# Edits to a minibinder against a Mesorhizobium TOBE domain-containing protein

The target is a TOBE domain-containing protein from an unclassified Mesorhizobium.

Target sequence: MRQHNRPANVFVAGFIGSPKMNMLPVRVLSAGGEGVAVALPGGSSLVVPVKTGTLTANAELLLGIRPEHIRIADAGQFKGEAVLAERLGGLTILHADIGEKARLVVQTEGTEGTDTTPLHSPIAMQVDPSHCHLFAADGKALAPLGKARAA

Starting binder: MSEEQKEELRRKMFKVIVRFMFKNRGKIPSQDVFQILMEALQALVEGDRKQLRKTIREARRTLSKKDYRAVLRVIRKLRRLAREMQ

Structure prediction before any mutation:
């Protein structure tokens, strides 16, 4: 039942794609019918629509997000500071510091939000939670809650 | 080493890496350290000494002295796990 874009474990996820998937250590806030809520750097949270199994609060997971699944926006789950932008023709690779010595790599096509984002300025970044991945401490991916309409 | 043994070694090594990442959350450059440790894990599982040396040189170049020493300590633990599996 696996597709190429939904890796079964962190070892596959960590070596597929360029740029590589962002991997953030996160702690579970709650687990319920809508999925797993995790704490993000900067004090916000994110509910990832995955099966909860036997997860409890304070369980330690890795949050995986592909750079192309992050958008610069007026508001979002991540807040930080743009520290590097690399322009490669039709692509921009943005690196943002998001606190806790963590960085988020964002890949955009064309000029989406990047022409107006000066380095060292505050930025917000938005993700669709259904594109996010959670990996357990043994490296296994938590299975999605079914189709993309988990909310 | 069989593919099944490699998978078990990866899981054991990954648990060590995750424990280190959480113990040091907010104190280390998480993305850089995770990438370095995962490259070391893969090099050790494959027995690729050349890649392991390259990974250690990259760690030395990109990390503070304190963080580099901590990462080397983790890599030493991963090497011990690899030897015990054989």

All structures and outcomes here are computed predictions, and none has been tested experimentally.

## R25D/P29W/Q42I

The predicted binding call for R25D/P29W/Q42I is a loss against the starting design, which stays the template, the best design so far. In the binder's loop, D25 removes a positive charge near target R27 but gives up contact with target P25. W29 reaches that proline and hydrogen-bonds to the target M23 backbone, yet binder K27 and S30 lose their hydrogen bonds to target K101. In helix 2, I42 no longer meets target F15. These losses may outweigh the new contacts.

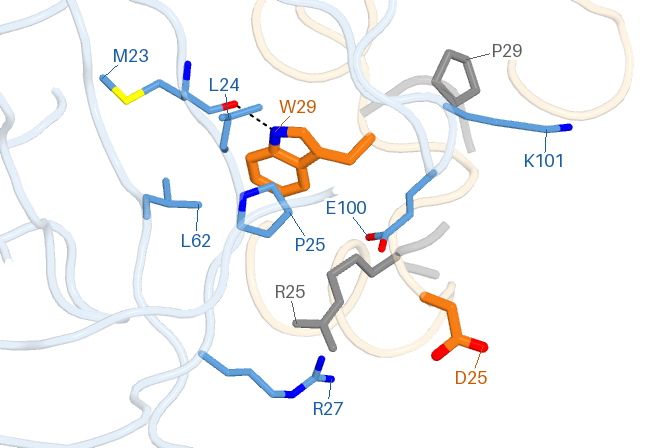
R25D and P29W near target M23, P25, R27 and K101, with old side chains gray, new ones orange and target residues blue. Here and below, any dashes link polar atoms that lie close in one sampled model; the description keeps to bonds found in a majority of the models.

## K15H/F22Y/R25S

Next to the template, K15H/F22Y/R25S is predicted to bind far worse. In binder helix 1, H15 moves from target D138 to K140. Y22 hydrogen-bonds to the target E60 backbone but leaves target P25, V26 and L61, while S25 still touches target P25. The pose shifts, and binder R10 and F14 lose some nonpolar partners, a likely cost despite new contacts elsewhere.

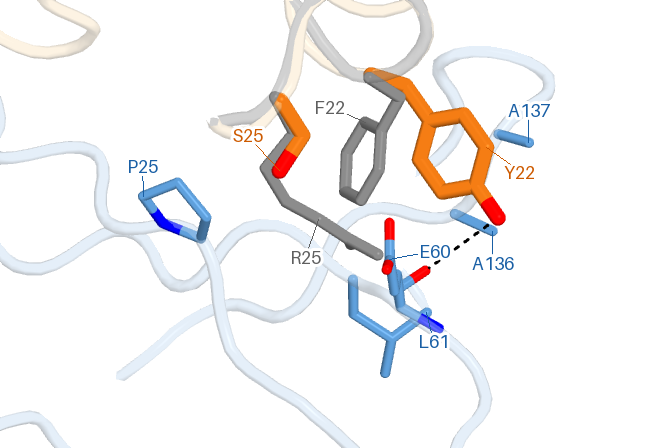
F22Y and R25S near target P25, E60 and L61, with the old binder laid onto the new pose.

## F14K/Q31G/Q35K

F14K/Q31G/Q35K sharply reduces predicted binding and yields no reliable placement on the target. In the template, binder F14 lies against target V10, F11, L62 and A137 to G139, a partly hydrophobic site that probably suits lysine poorly. Glycine removes the binder Q31 side chain, which hydrogen-bonds to the backbone of target M23 and R103. Binder Q35 only grazes target K20. The effects cannot be separated.

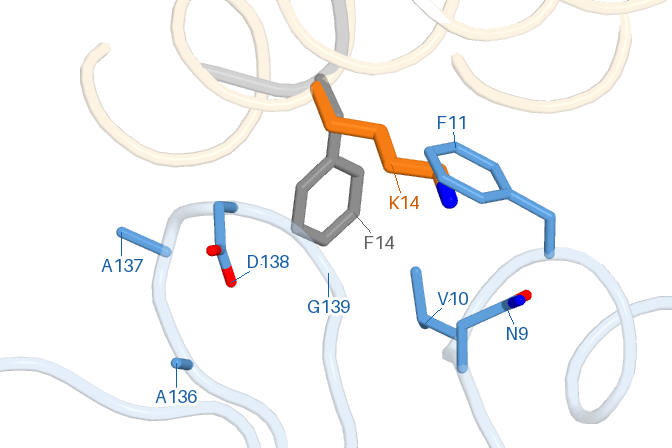
F14K near target V10, F11 and D138, with the variant laid onto the earlier design's pose.

## K15R/V18H/P29G

The predicted call for K15R/V18H/P29G is a gain, and this candidate becomes the template. Binder R15 rests against target D138 as the lysine did, and G29 remains marginal to target K101. H18 keeps the valine's contact with target A137 and adds both contact with target E60 and a hydrogen bond to its backbone. That polar link is a plausible source of the gain, though it is not isolated.

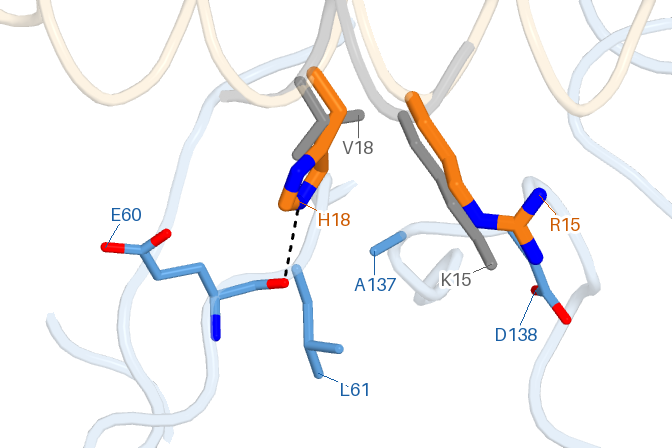
V18H and K15R near target E60, A137 and D138.

## H18R/F22W/R25L/G29A

Compared with the new template, H18R/F22W/R25L/G29A is expected to bind far worse. Binder R18 preserves the hydrogen bond to the target E60 backbone, and the larger W22 trades target L61 for R27. L25 stays on target P25, while A29 loses a faint contact with target K101. Most contacts survive and binder Q31 gains some with target R103, so they do not explain so large a drop.

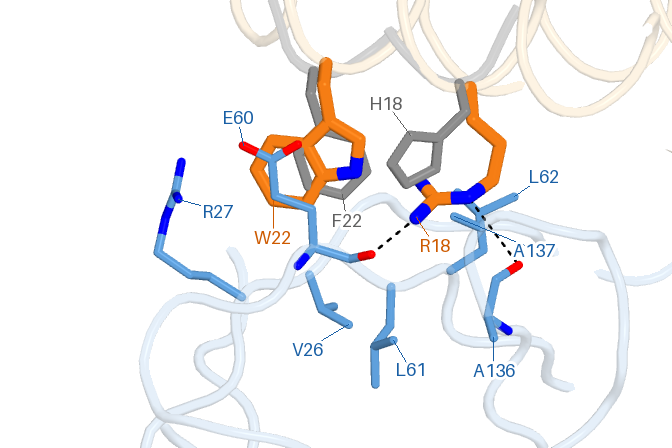
F22W and H18R near target V26, R27, E60 and L61.

## L41M

L41M does essentially nothing to predicted binding and is not carried forward. In binder helix 2, methionine lies against target F11 as leucine does, and binder M38 picks up target V10. Either aliphatic side chain appears adequate to cover this aromatic ring.

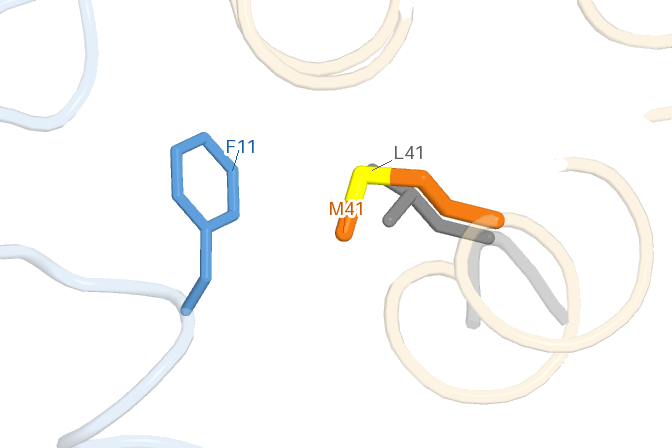
L41M beside target F11.

## R25L

For R25L alone, the predicted call is a gain, and the edit enters the template. Both arginine and leucine contact target P25, but arginine also holds a positive charge near target R27. Leucine probably relieves that repulsion while offering the proline a nonpolar surface. Earlier candidates that removed this charge, including one with leucine, carried other edits that may have masked the benefit.

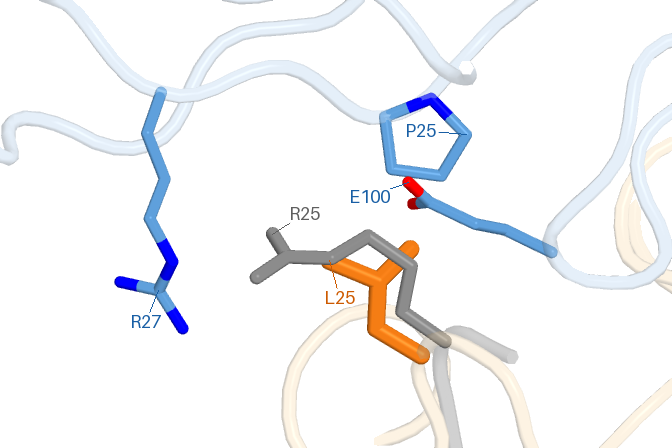
R25L near target P25, R27 and E100.

## F20A

Next to the template, F20A is predicted to bind worse. Neither residue at this helix 1 position makes a lasting target contact, but the neighbors suffer: binder F22 loses target R27, L25 loses target P25, and K27 loses its hydrogen bond to target K101. The phenylalanine may support the end of the helix and the loop from within the binder.

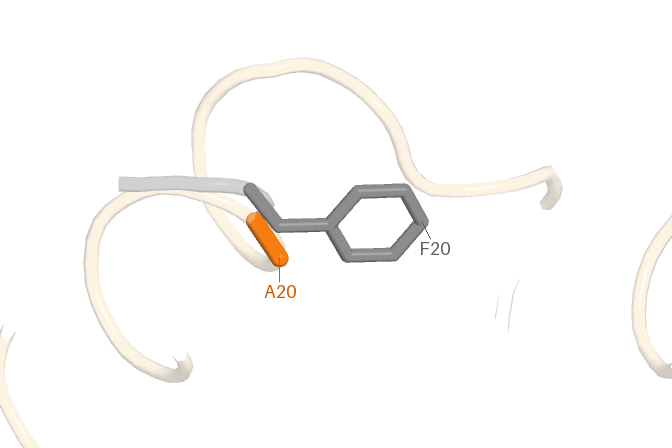
F20A, with no target residue close enough to be drawn.

## F14P/H18Y/K27A/E39Q

F14P/H18Y/K27A/E39Q greatly reduces predicted binding, and the binder adopts a different pose. P14, a residue likely to disturb helix 1, leaves target V10 and F11, and Y18 moves from target E60 and A137 to the surface around target M23 and R103. Binder A27 touches target R103 instead of hydrogen-bonding to target K101. Neutral Q39 gives up the glutamate's salt bridge with target K20.

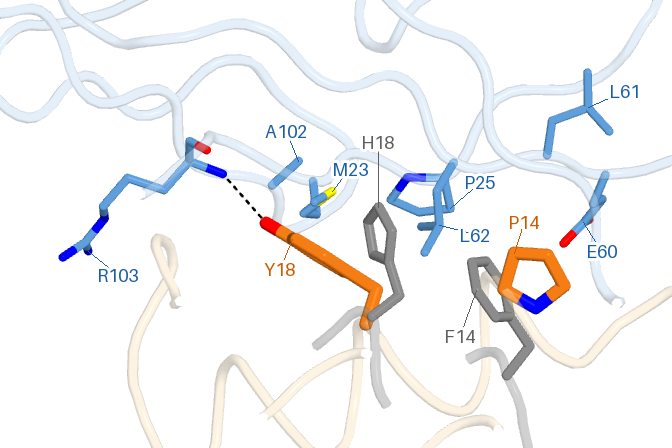
F14P and H18Y near target M23, E60, L62 and R103, with the old binder laid onto the new pose.

## E7Q/R11L/F14L/I28E

The predicted call for E7Q/R11L/F14L/I28E is a large loss, with no dependable pose. In the template, binder E7 has no stable target partner, R11 skims target F11 and D138, and I28 skims target K101. Only F14 is extensively engaged, which makes the smaller leucine a suspect, though the other edits could alter the binder's own structure.

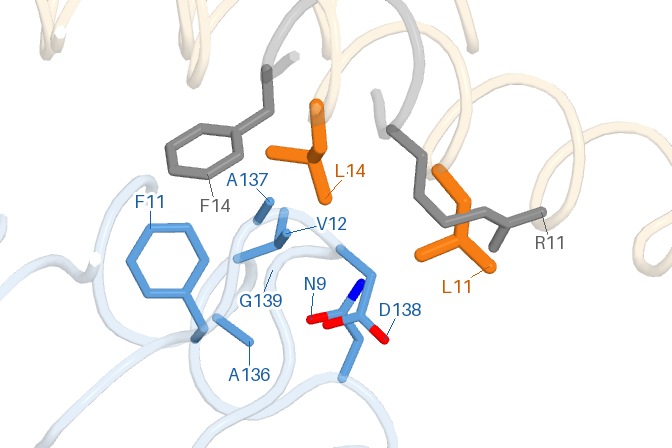
F14L and R11L near target F11, A137 and D138.

## R11Y/F14N/L25I/I28A

Relative to the template, R11Y/F14N/L25I/I28A is expected to bind far worse. Binder Y11 settles against target D138, I25 keeps target P25, and A28 remains peripheral. The small, polar N14 retains only target D138 and G139, leaving the hydrophobic part of its site. The pose shifts, binder F22 loses target V26 and L61, and the hydrogen bond from binder K27 disappears. Reduced nonpolar contact along helix 1 probably contributes.

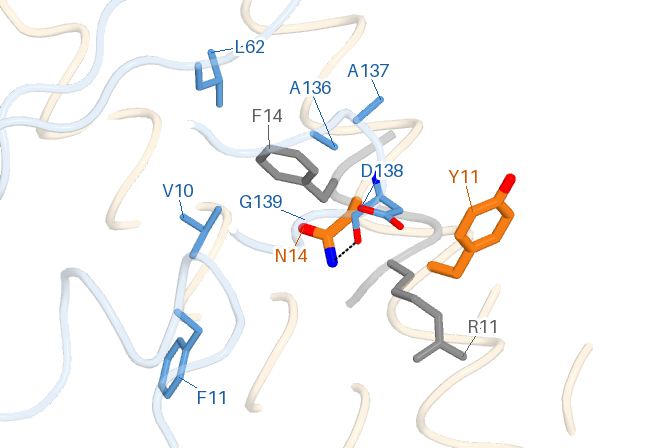
F14N and R11Y near target V10, F11, L62 and D138.

## R15V/M21F/S30Q/F34V

R15V/M21F/S30Q/F34V lowers predicted binding by a wide margin. Binder V15 scarcely reaches target D138, and F21, like the methionine, only brushes target P25. Q30 keeps its backbone hydrogen bond with target K101 and adds contact with target P25. However, V34 retains target M23 without reaching L62, and binder Q31 loses its hydrogen bond to the target M23 backbone. The valines may be too short for their sites.

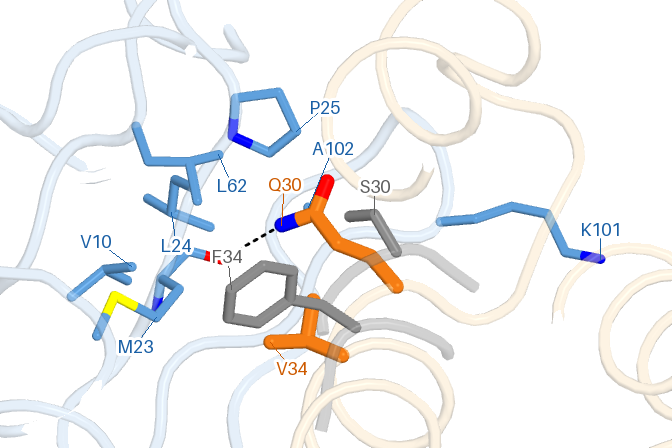
S30Q and F34V near target M23, P25, L62 and K101.

## H18V/M21V/Q35K

The predicted call for H18V/M21V/Q35K is a loss. Restoring valine at binder position 18 removes the hydrogen bond to target E60, consistent with a useful role for histidine. V21 gains firmer contact with target P25, while K35 loses touch with target K20, whose charge it shares. Binder K27 and Q31 also lose hydrogen bonds, to target K101 and M23 respectively, so the cost may be spread.

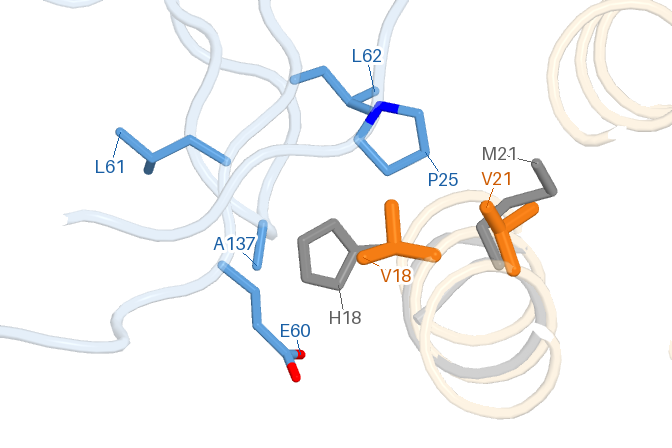
H18V and M21V near target P25, E60 and A137.

## M21L/K27E/S30P/Q35D

Next to the template, M21L/K27E/S30P/Q35D is predicted to bind better, and all four edits are carried forward. At the start of binder helix 2, where proline is usually well tolerated, P30 exchanges a backbone hydrogen bond with target K101 for contact with target P25. E27 keeps its backbone hydrogen bond to target K101, and D35 stays loosely beside target K20. Both acids may complement these lysines, although no salt bridge appears. L21 lightly touches target P25 and L62, and binder R11 settles against target D138. No single edit can be credited.

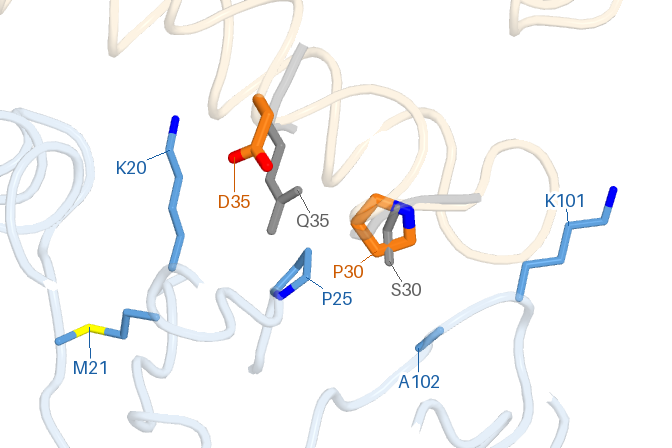
S30P and Q35D near target K20, P25 and K101.

## F14M

F14M leaves predicted binding about the same, so the template keeps phenylalanine. Binder M14 holds target V10, F11 and D138 but releases L62, A137 and G139. In possible compensation, binder R15 forms a backbone hydrogen bond with target A137 and H18 reaches target L61. An aromatic ring therefore seems dispensable here if a long hydrophobic side chain replaces it.

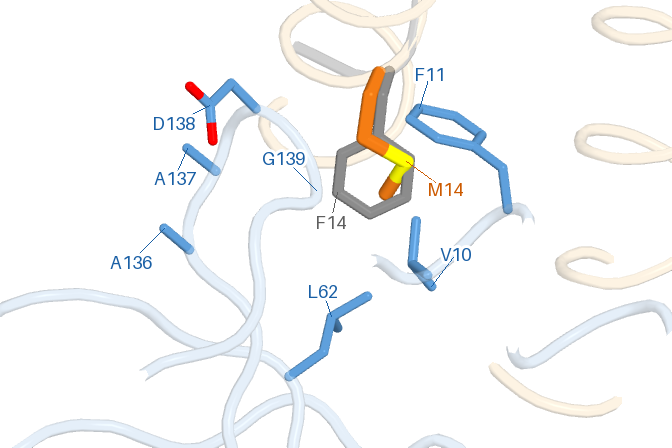
F14M near target V10, F11, L62 and D138.

## R10W/F22Y/L25Y/Q42F

The predicted call for R10W/F22Y/L25Y/Q42F is a large loss, and the binder cannot be placed with confidence. In the template, binder R10 meets target F11, Q42 meets target F15, and F22 and L25 share target P25. Added bulk or tyrosine hydroxyls may fit these sites poorly, but no contacts are available to confirm this.

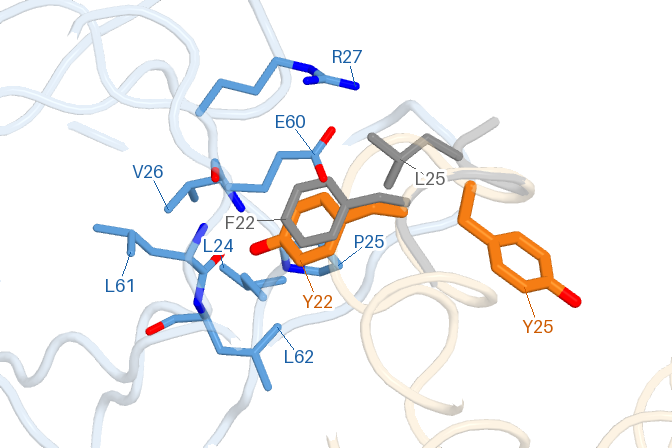
F22Y and L25Y near target P25, V26, R27 and L61, with the variant laid onto the earlier design's pose.

## The resulting design

The best design overall carries K15R/V18H/M21L/R25L/K27E/P29G/S30P/Q35D. It is predicted to bind far better than the starting design, with a confidently modelled interface.

Final binder: MSEEQKEELRRKMFRVIHRFLFKNLGEIGPQDVFDILMEALQALVEGDRKQLRKTIREARRTLSKKDYRAVLRVIRKLRRLAREMQ

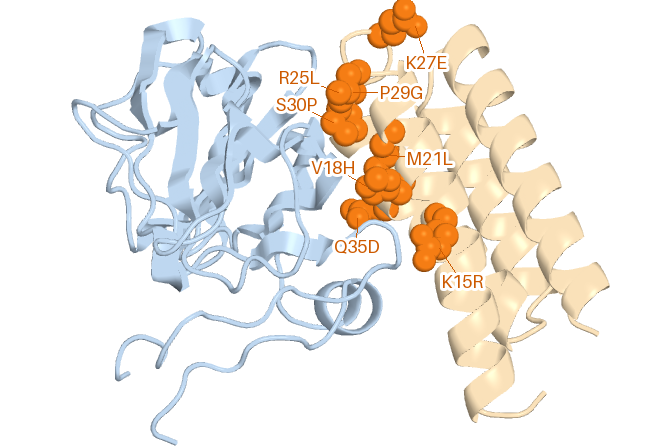
The final complex, with the target pale blue, the binder pale orange and side chains that differ from the start as orange spheres.

## What the predictions favor

The predictions favor large hydrophobic side chains at the center of the interface: phenylalanine or methionine at binder position 14 against target V10 and F11, binder F22 against target P25, V26 and L61, and binder F34 against target M23 and L62. Binder M38 and either leucine or methionine at 41 cover target F11. At binder position 25, leucine is preferred to arginine beside target P25 and R27, the only gain traced to a single edit. Binder F20 is worth keeping although it lies outside the interface.

Around this center, the favored design hydrogen-bonds to the target backbone, with binder H18 reaching target E60 and binder Q31 reaching target M23 and R103. It also places binder R15 by target D138, P30 against target P25, and acidic residues at 27 and 35 near target lysines, though these features are tested only in combination.

The predictions argue against positive charge near target R27 and against removing the bulk of binder F20. More tentatively, because each comes with other edits, they disfavor lysine, asparagine, proline or leucine at binder position 14, tyrosine or tryptophan at 22, glycine at 31 and valine at 34.